Let's begin with the starting design, a 74-residue minibinder that laid two helices against a Brevibacillus protein, the dimethylamine monooxygenase subunit DmmA-like C-terminal domain-containing protein.

The target sequence: MQKQRCVLLVDAAGEPASHELRKQLSESNLPFEVHHVGKGSLGQPGLAELLSNQQIGTYLYVYTAWDLQKPLLRLAEEAGFSDDEMECRGFGPMSKQVYCSACQEMNEVQQELELFCDFCGIHLTVSDHFSKRLQAYLGYTSIQ

The starting binder: GQEEEEEEEDEEFIREMLEILIEQYRRVLEMLRENGGEDPERRRRLLELLPILLQMIVNVWRLFVDDERARRRQ

This is the structural model for those sequences.
């Protein structure tokens, strides 16, 4: 693709990898801007305005935690970026599925070791081992 | 092969979790016996835990049994 300029959307999870990218863009003499984003950025009109005001030939890099990838991709697509005009990379842990052994419903966590089941309200400890049979971690009660 | 080893590791994990849950159930019974009525709120919480732990034991045990039947169908 012919890139005339680049915009980087980066959070703490993507920051280390973005340094190599910035180096490569500088060596190629491609102008670029870095914008630090977070979950709070998704509720503000400033990011949507930034993306909508980009000129033709702008290439978008989205280097963020996994849980920001889909919202930012949707925002970029609404602003007019196609798949050929962007590169998205997720960093950090993906969400874990947690089977509640009390009610058998699936819950999601990021990195938490405990949760209250969204369905039955029981306090769960997340197992330290993934079960292929469950396709999830086991949520169970742990007594001190 | 590799798939069989993964199934054995998963089965061992489920069995170990079942053993942990059973031990926790026994531990709650012991705590109820030892501590009488000294702390009524703690006793009530422990009594509420028994049916929860039992349900967890049943559900985890069923995961083991149901998977065994599915694999043996071949």
């Amino acid at each position: 693709m012919q890139k005339q300029r680049c915009v980087l959307l980066v959070d703490a999870a993507g920051e280390p990898a973005s340094h190599e990218l910035r180096k490569q863009l500088s060596e190629s003499n491609l102008p670029f801007e870095v914008h630090h984003v977070g979950k709070g950025s998704l509720g503000q009109p400033g990011l949507a305005e930034l993306l909508s005001n980009q000129q033709i030939g702008t290439y978008l890099y989205v280097y963020t935690a996994w849980d920001l990838q889909k919202p930012l991709l949707r925002l970029a697509e609404e602003a007019g970026f196609s798949d050929d005009e962007m590169e998205c990379r997720g960093f950090g842990p993906m969400s874990k599925q947690v089977y509640c052994s009390a009610c058998q419903e699936m819950n999601e966590v990021q990195q938490e070791l405990e949760l209250f089941c969204d369905f039955c309200g029981i306090h769960l400890t997340v197992s330290d081992h993934f079960s292929k049979r469950l396709q999830a971690y086991l949520g169970y009660t742990s007594i001190q | 092969g590799q798939e069989e080893e993964e199934e054995e590791e998963d089965e061992e994990f489920i069995r170990e979790m079942l053993e942990i849950l059973i031990e926790q159930y026994r531990r709650v019974l012991e705590m109820l016996r030892e501590n009488g009525g000294e702390d009524p709120e703690r006793r009530r919480r422990l009594l509420e835990l028994l049916p929860i732990l039992l349900q967890m034991i049943v559900n985890v045990w069923r995961l083991f049994v149901d998977d065994e039947r599915a694999r043996r169908r071949q």

Every structure here was predicted, and every effect came from comparing computed interfaces, with nothing measured. Positions up to 74 below belong to the binder, and those from 99 onward to the target.

Along the first helix, E6 and D10 paired with the target's basic K132 and R133, M17 lay against L138 and Y140, and Q24, V28 and M31 gathered around I143. On the second helix, M56 and N59 met the target loop holding S101 and A102, while L63 rested on L134.

## Step 1: Positions 10 and 17

Scoring D to E at position 10 with M to N at position 17 suggested much poorer binding than the start. E10 kept its hydrogen bond to S131 but lost the salt bridge to R133. The shorter, polar N17 still reached L138 but left Y140, plausibly uncovering a hydrophobic patch on the target.

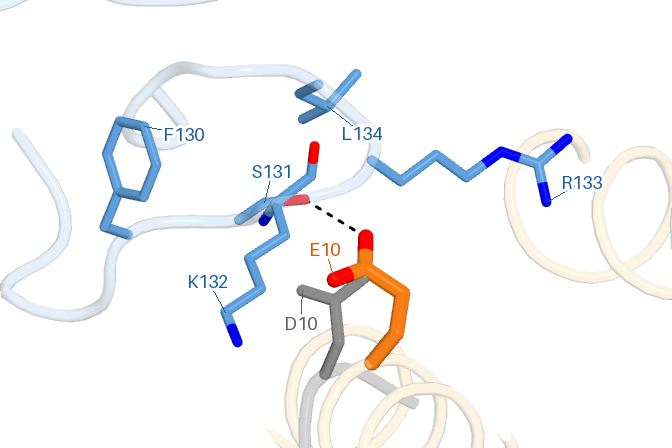
D to E at position 10 beside target S131, K132 and R133, with the old side chain gray, the new one orange and the target blue. Dashes in these pictures mark polar contacts in a single prediction; a bond that most other predictions lack is treated as absent in the text.

## Step 2: Positions 21, 56 and 60

My guess from the modelling was that L to V at position 21, M to Y at 56 and V to L at 60 greatly weakened binding. The original residues had covered the target around L138 and Y140. The variant could not be placed reliably, so crowding by tyrosine was only a possibility.

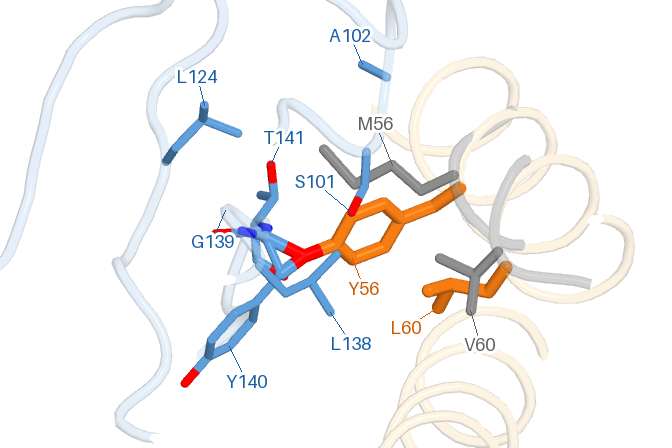
M to Y at 56 and V to L at 60, near target S101, L138 and Y140.

## Step 3: Positions 7, 53 and 60

Now, when it came to E to R at position 7, L to E at 53 and V to S at 60, predicted binding got far worse. L53 had leaned on T141 and V60 on L138, while E7 was peripheral. Losing two hydrophobic side chains may have hurt, but no trustworthy complex emerged to show it.

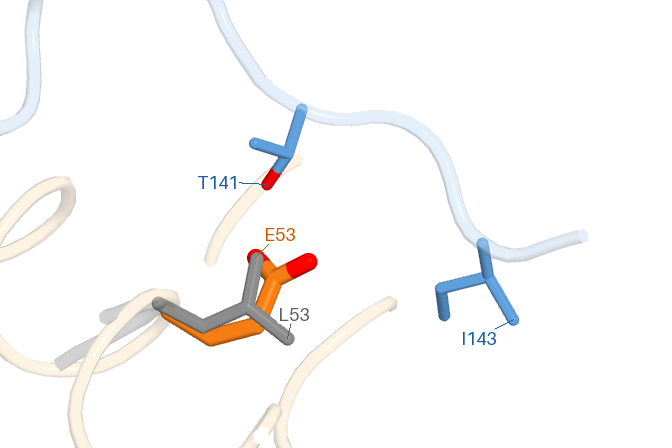
L to E at 53, near target T141 and I143.

## Step 4: Positions 11, 13 and 21

As a result of E to I at position 11, F to R at 13 and L to A at 21, computed affinity fell sharply. F13 had covered the target's S127, H129 and S131, and L21 had met Y140. Removing that packing seemed a likely cause, though the variant's placement was uncertain.

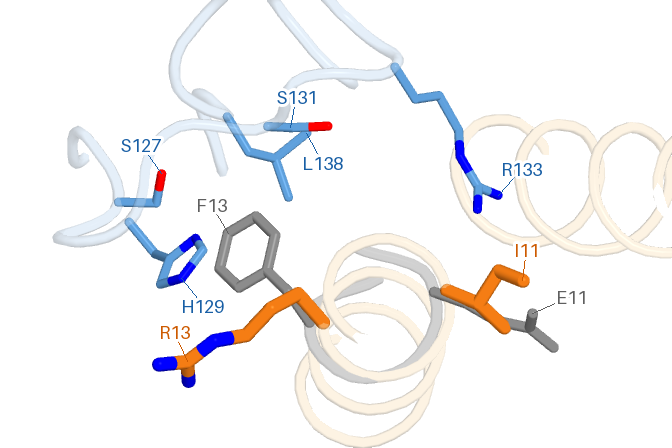
F to R at 13 and E to I at 11, overlaid on the earlier pose near target H129 and R133.

## Step 5: Positions 17 and 52

Changing M to E at position 17 and I to V at 52 made the design bind far worse in the prediction. V52 preserved the contact with I122. E17 gained a hydrogen bond to S127 but lost Y140, suggesting that a charged group was a poor trade for methionine on this hydrophobic surface.

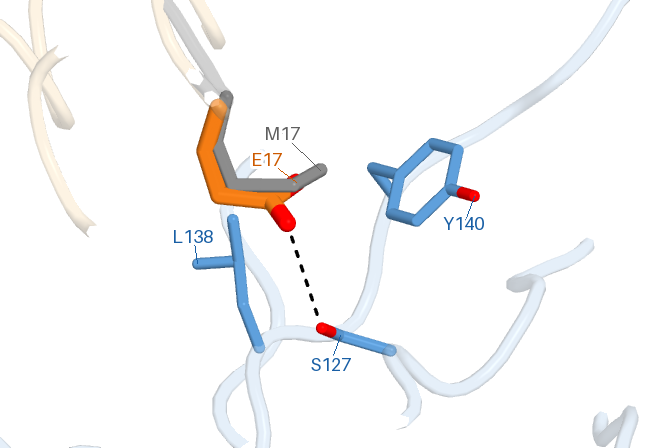
M to E at 17, near target S127, L138 and Y140.

## Step 6: Positions 10 and 63

The variant with D to P at position 10 and L to K at 63, set against the current lead, was a far weaker predicted binder. Its position on the target was unresolved. Proline could not supply aspartate's hydrogen bonds and may have distorted the helix, while lysine put a charge where leucine had met L134.

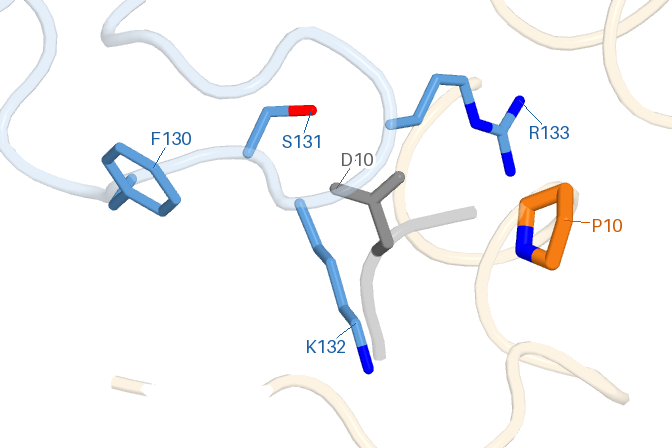
D to P at 10, overlaid on the earlier pose near target S131, K132 and R133.

## Step 7: Positions 13, 21 and 64

Scoring F to L at position 13, L to F at 21 and F to Y at 64 suggested much poorer binding. L13 held H129 but let go of S127 and S131. F21 added S101, and Y64 stayed marginal. Elsewhere, Q24 lost its hydrogen bond to T141, so perhaps the redistributed bulk disturbed the fit.

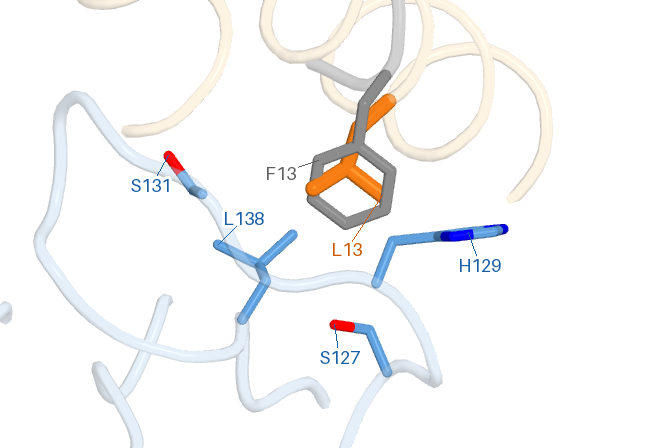
F to L at 13, near target S127, H129 and S131.

## Step 8: Positions 10, 24 and 64

My reading of the prediction was that D to E at position 10, Q to N at 24 and F to Y at 64 left binding about unchanged. E10 kept its hydrogen bonds without the R133 salt bridge, and N24 still bonded to the T141 backbone. This tolerance pointed to position 17 as the likelier problem in step 1.

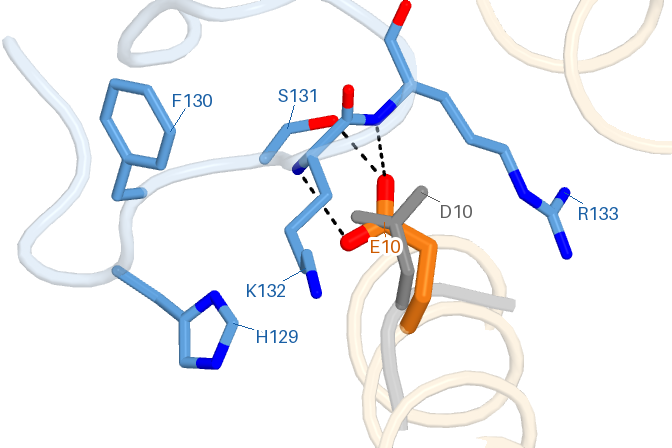
D to E at 10, near target S131, K132 and R133.

## Step 9: Positions 6, 17 and 63

When it came to E to R at position 6, M to K at 17 and L to I at 63, modelled binding got worse. K17 hydrogen-bonded to Y140, and I63 added Y99 and R133. But R6 gave up the K132 salt bridge, and V28 and M31 slipped off I143, losses that apparently outweighed the gains.

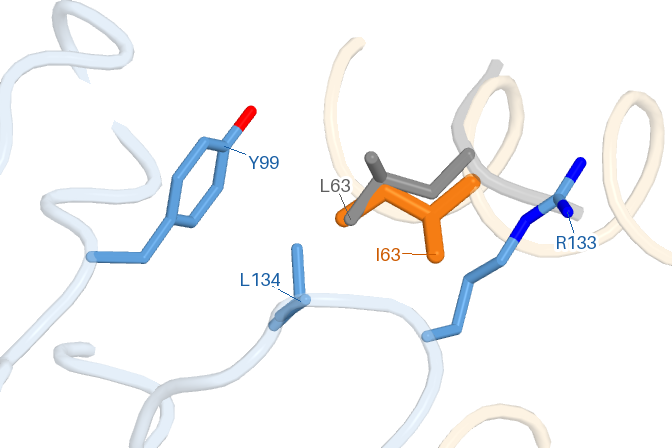
L to I at 63, near target Y99, R133 and L134.

## Step 10: Positions 24, 45 and 67

As a result of Q to D at position 24, R to Y at 45 and D to V at 67, predicted affinity increased. Where R45 had lacked a steady partner, Y45 lay against the target's Q144 and hydrogen-bonded to its backbone, which R42 now bonded to as well.

That new grip may have repaid the loss of backbone bonds at position 24 and of the R133 salt bridges from positions 10 and 67, though no mutation was tested alone. All three were carried forward as the current lead.

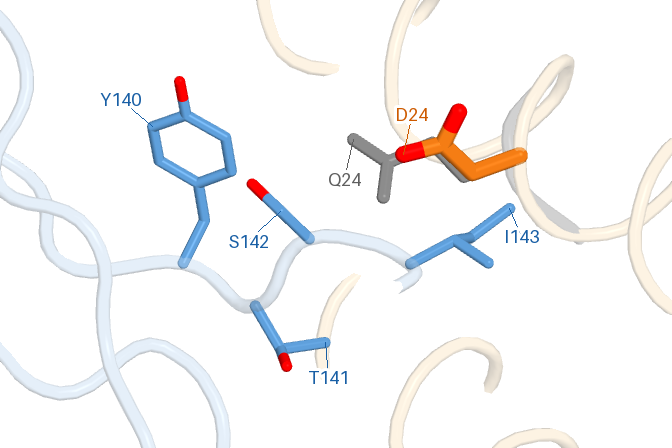
Q to D at 24, near target T141, S142 and I143.

## Step 11: Positions 42, 62 and 66

Changing R to H at position 42, R to I at 62 and D to E at 66 made little difference to expected binding. H42 lost the bond to the Q144 backbone, which therefore looked dispensable. The other two positions had little or no contact before or after, and the lead stood.

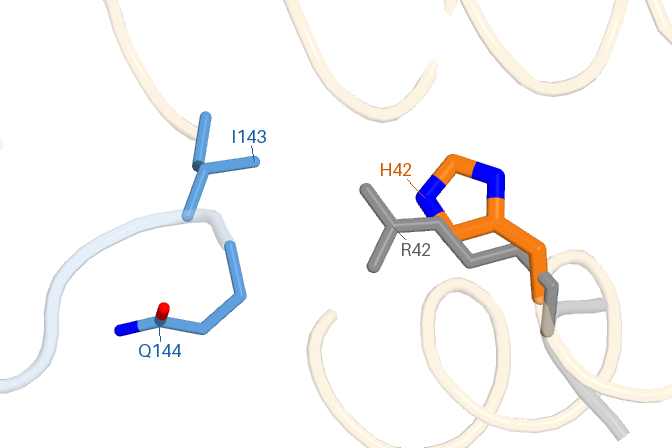
R to H at 42, near target I143 and Q144.

## Step 12: Positions 49 and 53

The variant with L to M at position 49 and L to S at 53 was a weaker predicted binder than the current lead. M49 reached I122 as well as I143, but the small, polar S53 abandoned T141, and Y45 came away from Q144. Leucine may have helped seat this stretch of helix.

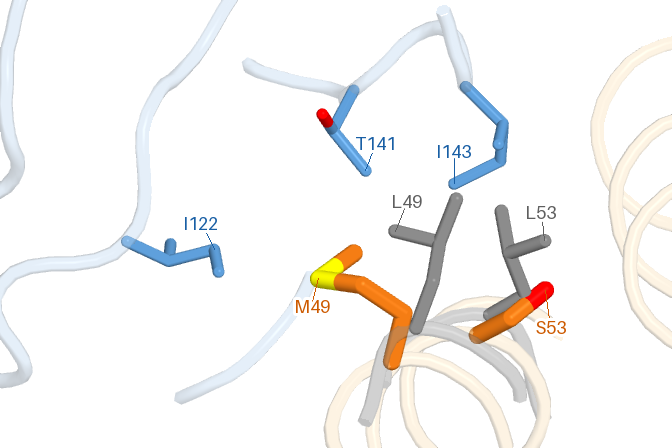
L to M at 49 and L to S at 53, near target I122, T141 and I143.

## Step 13: Positions 14 and 56

Scoring I to F at position 14 with M to S at 56 suggested better binding. In the lead, I14 had only grazed the target, whereas the larger F14 reached the hydrophobic L134. S56 traded methionine's broad contact for a hydrogen bond to S101, and D10 gained one to H129. Either mutation could have been responsible, and both entered the current lead.

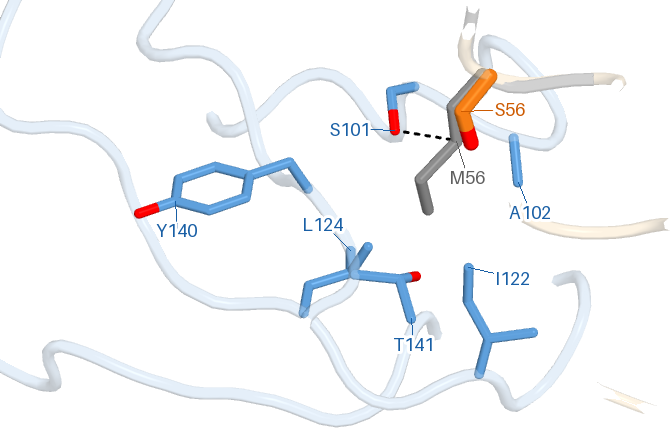
M to S at 56, near target S101, A102 and Y140.

## Step 14: Positions 17, 28 and 64

My guess from the computation was that M to N at position 17, V to A at 28 and F to V at 64 weakened binding. N17 again lost Y140, echoing step 1 and making it the natural suspect. A28 drew back from I143, and position 64 remained off the interface.

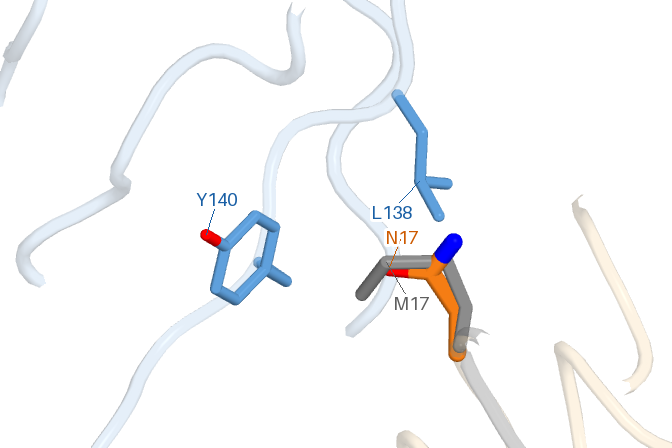
M to N at 17, near target L138 and Y140.

## Step 15: Positions 28, 70 and 72

Now, with V to A at position 28, A to E at 70 and R to A at 72, predicted binding stayed about where it was. A28 again only brushed I143, and the other sites remained peripheral. Valine thus seemed expendable, strengthening the case against N17 in the previous step.

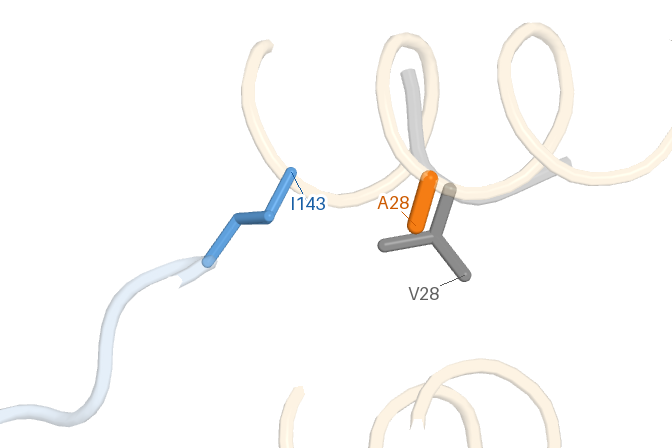
V to A at 28, near target I143.

## Step 16: Positions 1 and 10

After G to S at position 1 and D to E at 10, computed affinity roughly held. Position 1 had no lasting contact either way. E10 reproduced aspartate's hydrogen bonds to H129, S131 and the backbone of K132 and R133, so this target loop appeared to accept either acid.

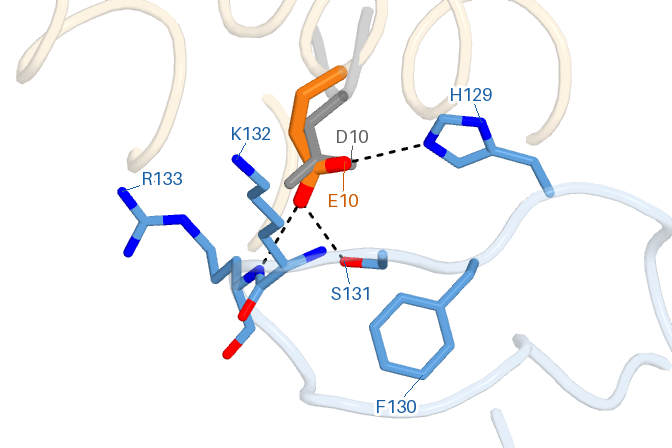
D to E at 10, near target H129, S131, K132 and R133.

## Step 17: Positions 10, 28 and 67

Changing D to P at position 10, V to I at 28 and V to I at 67 made the modelled binding far worse. I28 and I67 kept the lead's contacts with I143 and R133, respectively, while P10 lost hold of the loop entirely. As in step 6, proline was a likely culprit.

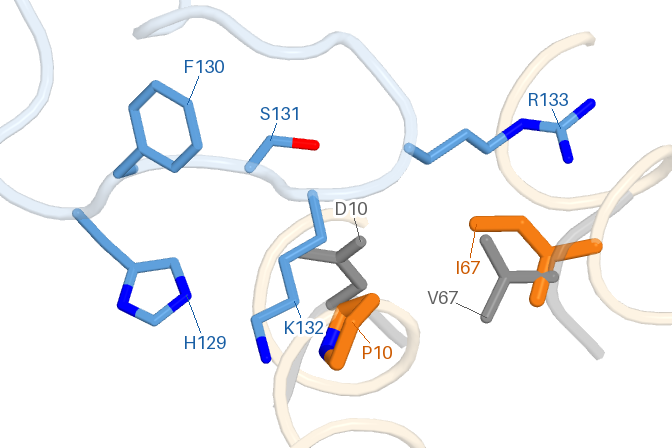
D to P at 10 and V to I at 67, near target H129, S131 and R133.

## Step 18: Positions 24 and 70

The variant with D to N at position 24 and A to E at 70, set against the current lead, was a roughly equivalent predicted binder and was not kept. N24 restored a hydrogen bond to the T141 backbone, and E70 formed a salt bridge with R133. The contacts did not explain why these additions brought no gain.

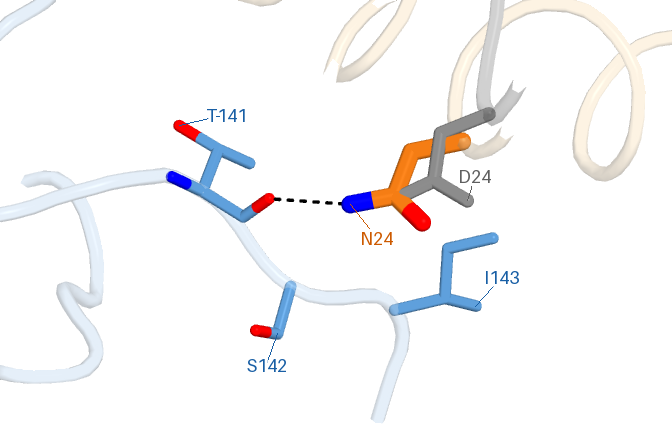
D to N at 24, near target T141, S142 and I143.

## The resulting design

The best design overall came from step 13, with a confidently modelled interface and better predicted binding than the start. It carried I to F at position 14, Q to D at 24, R to Y at 45, M to S at 56 and D to V at 67.

Its sequence: GQEEEEEEEDEEFFREMLEILIEDYRRVLEMLRENGGEDPERRRYLLELLPILLQSIVNVWRLFVDVERARRRQ

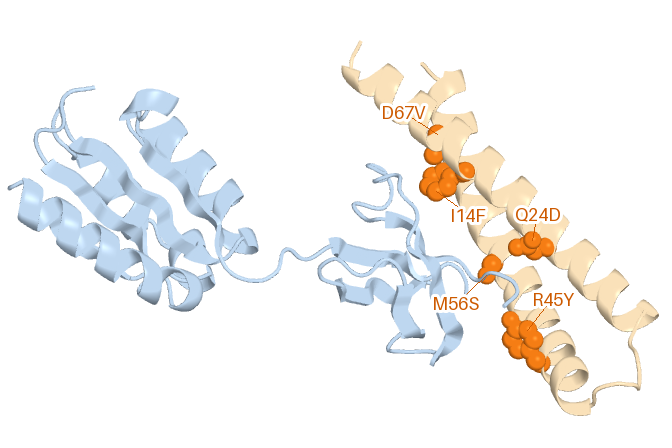
The final complex, with the target pale blue, the binder pale orange and the side chains changed from the start as orange spheres.

So what did this target want? The predictions favored an acid, D or E, at binder position 10 to hydrogen-bond with the target loop from H129 to R133, and methionine at 17 against L138 and Y140. They also favored aromatic rings at 14 and 45, facing L134 and Q144, and a small hydrogen-bonding residue at 56 beside S101, although these gains came only in combinations.

Grouped mutations likewise argued for keeping F13, L21, L53 and V60. Positions 24, 28 and 42 were more forgiving, and salt bridges to R133 appeared optional. What the predictions most consistently disfavored were designs with proline at 10, a replacement for leucine at 21, or a polar or charged side chain at 17 or 53.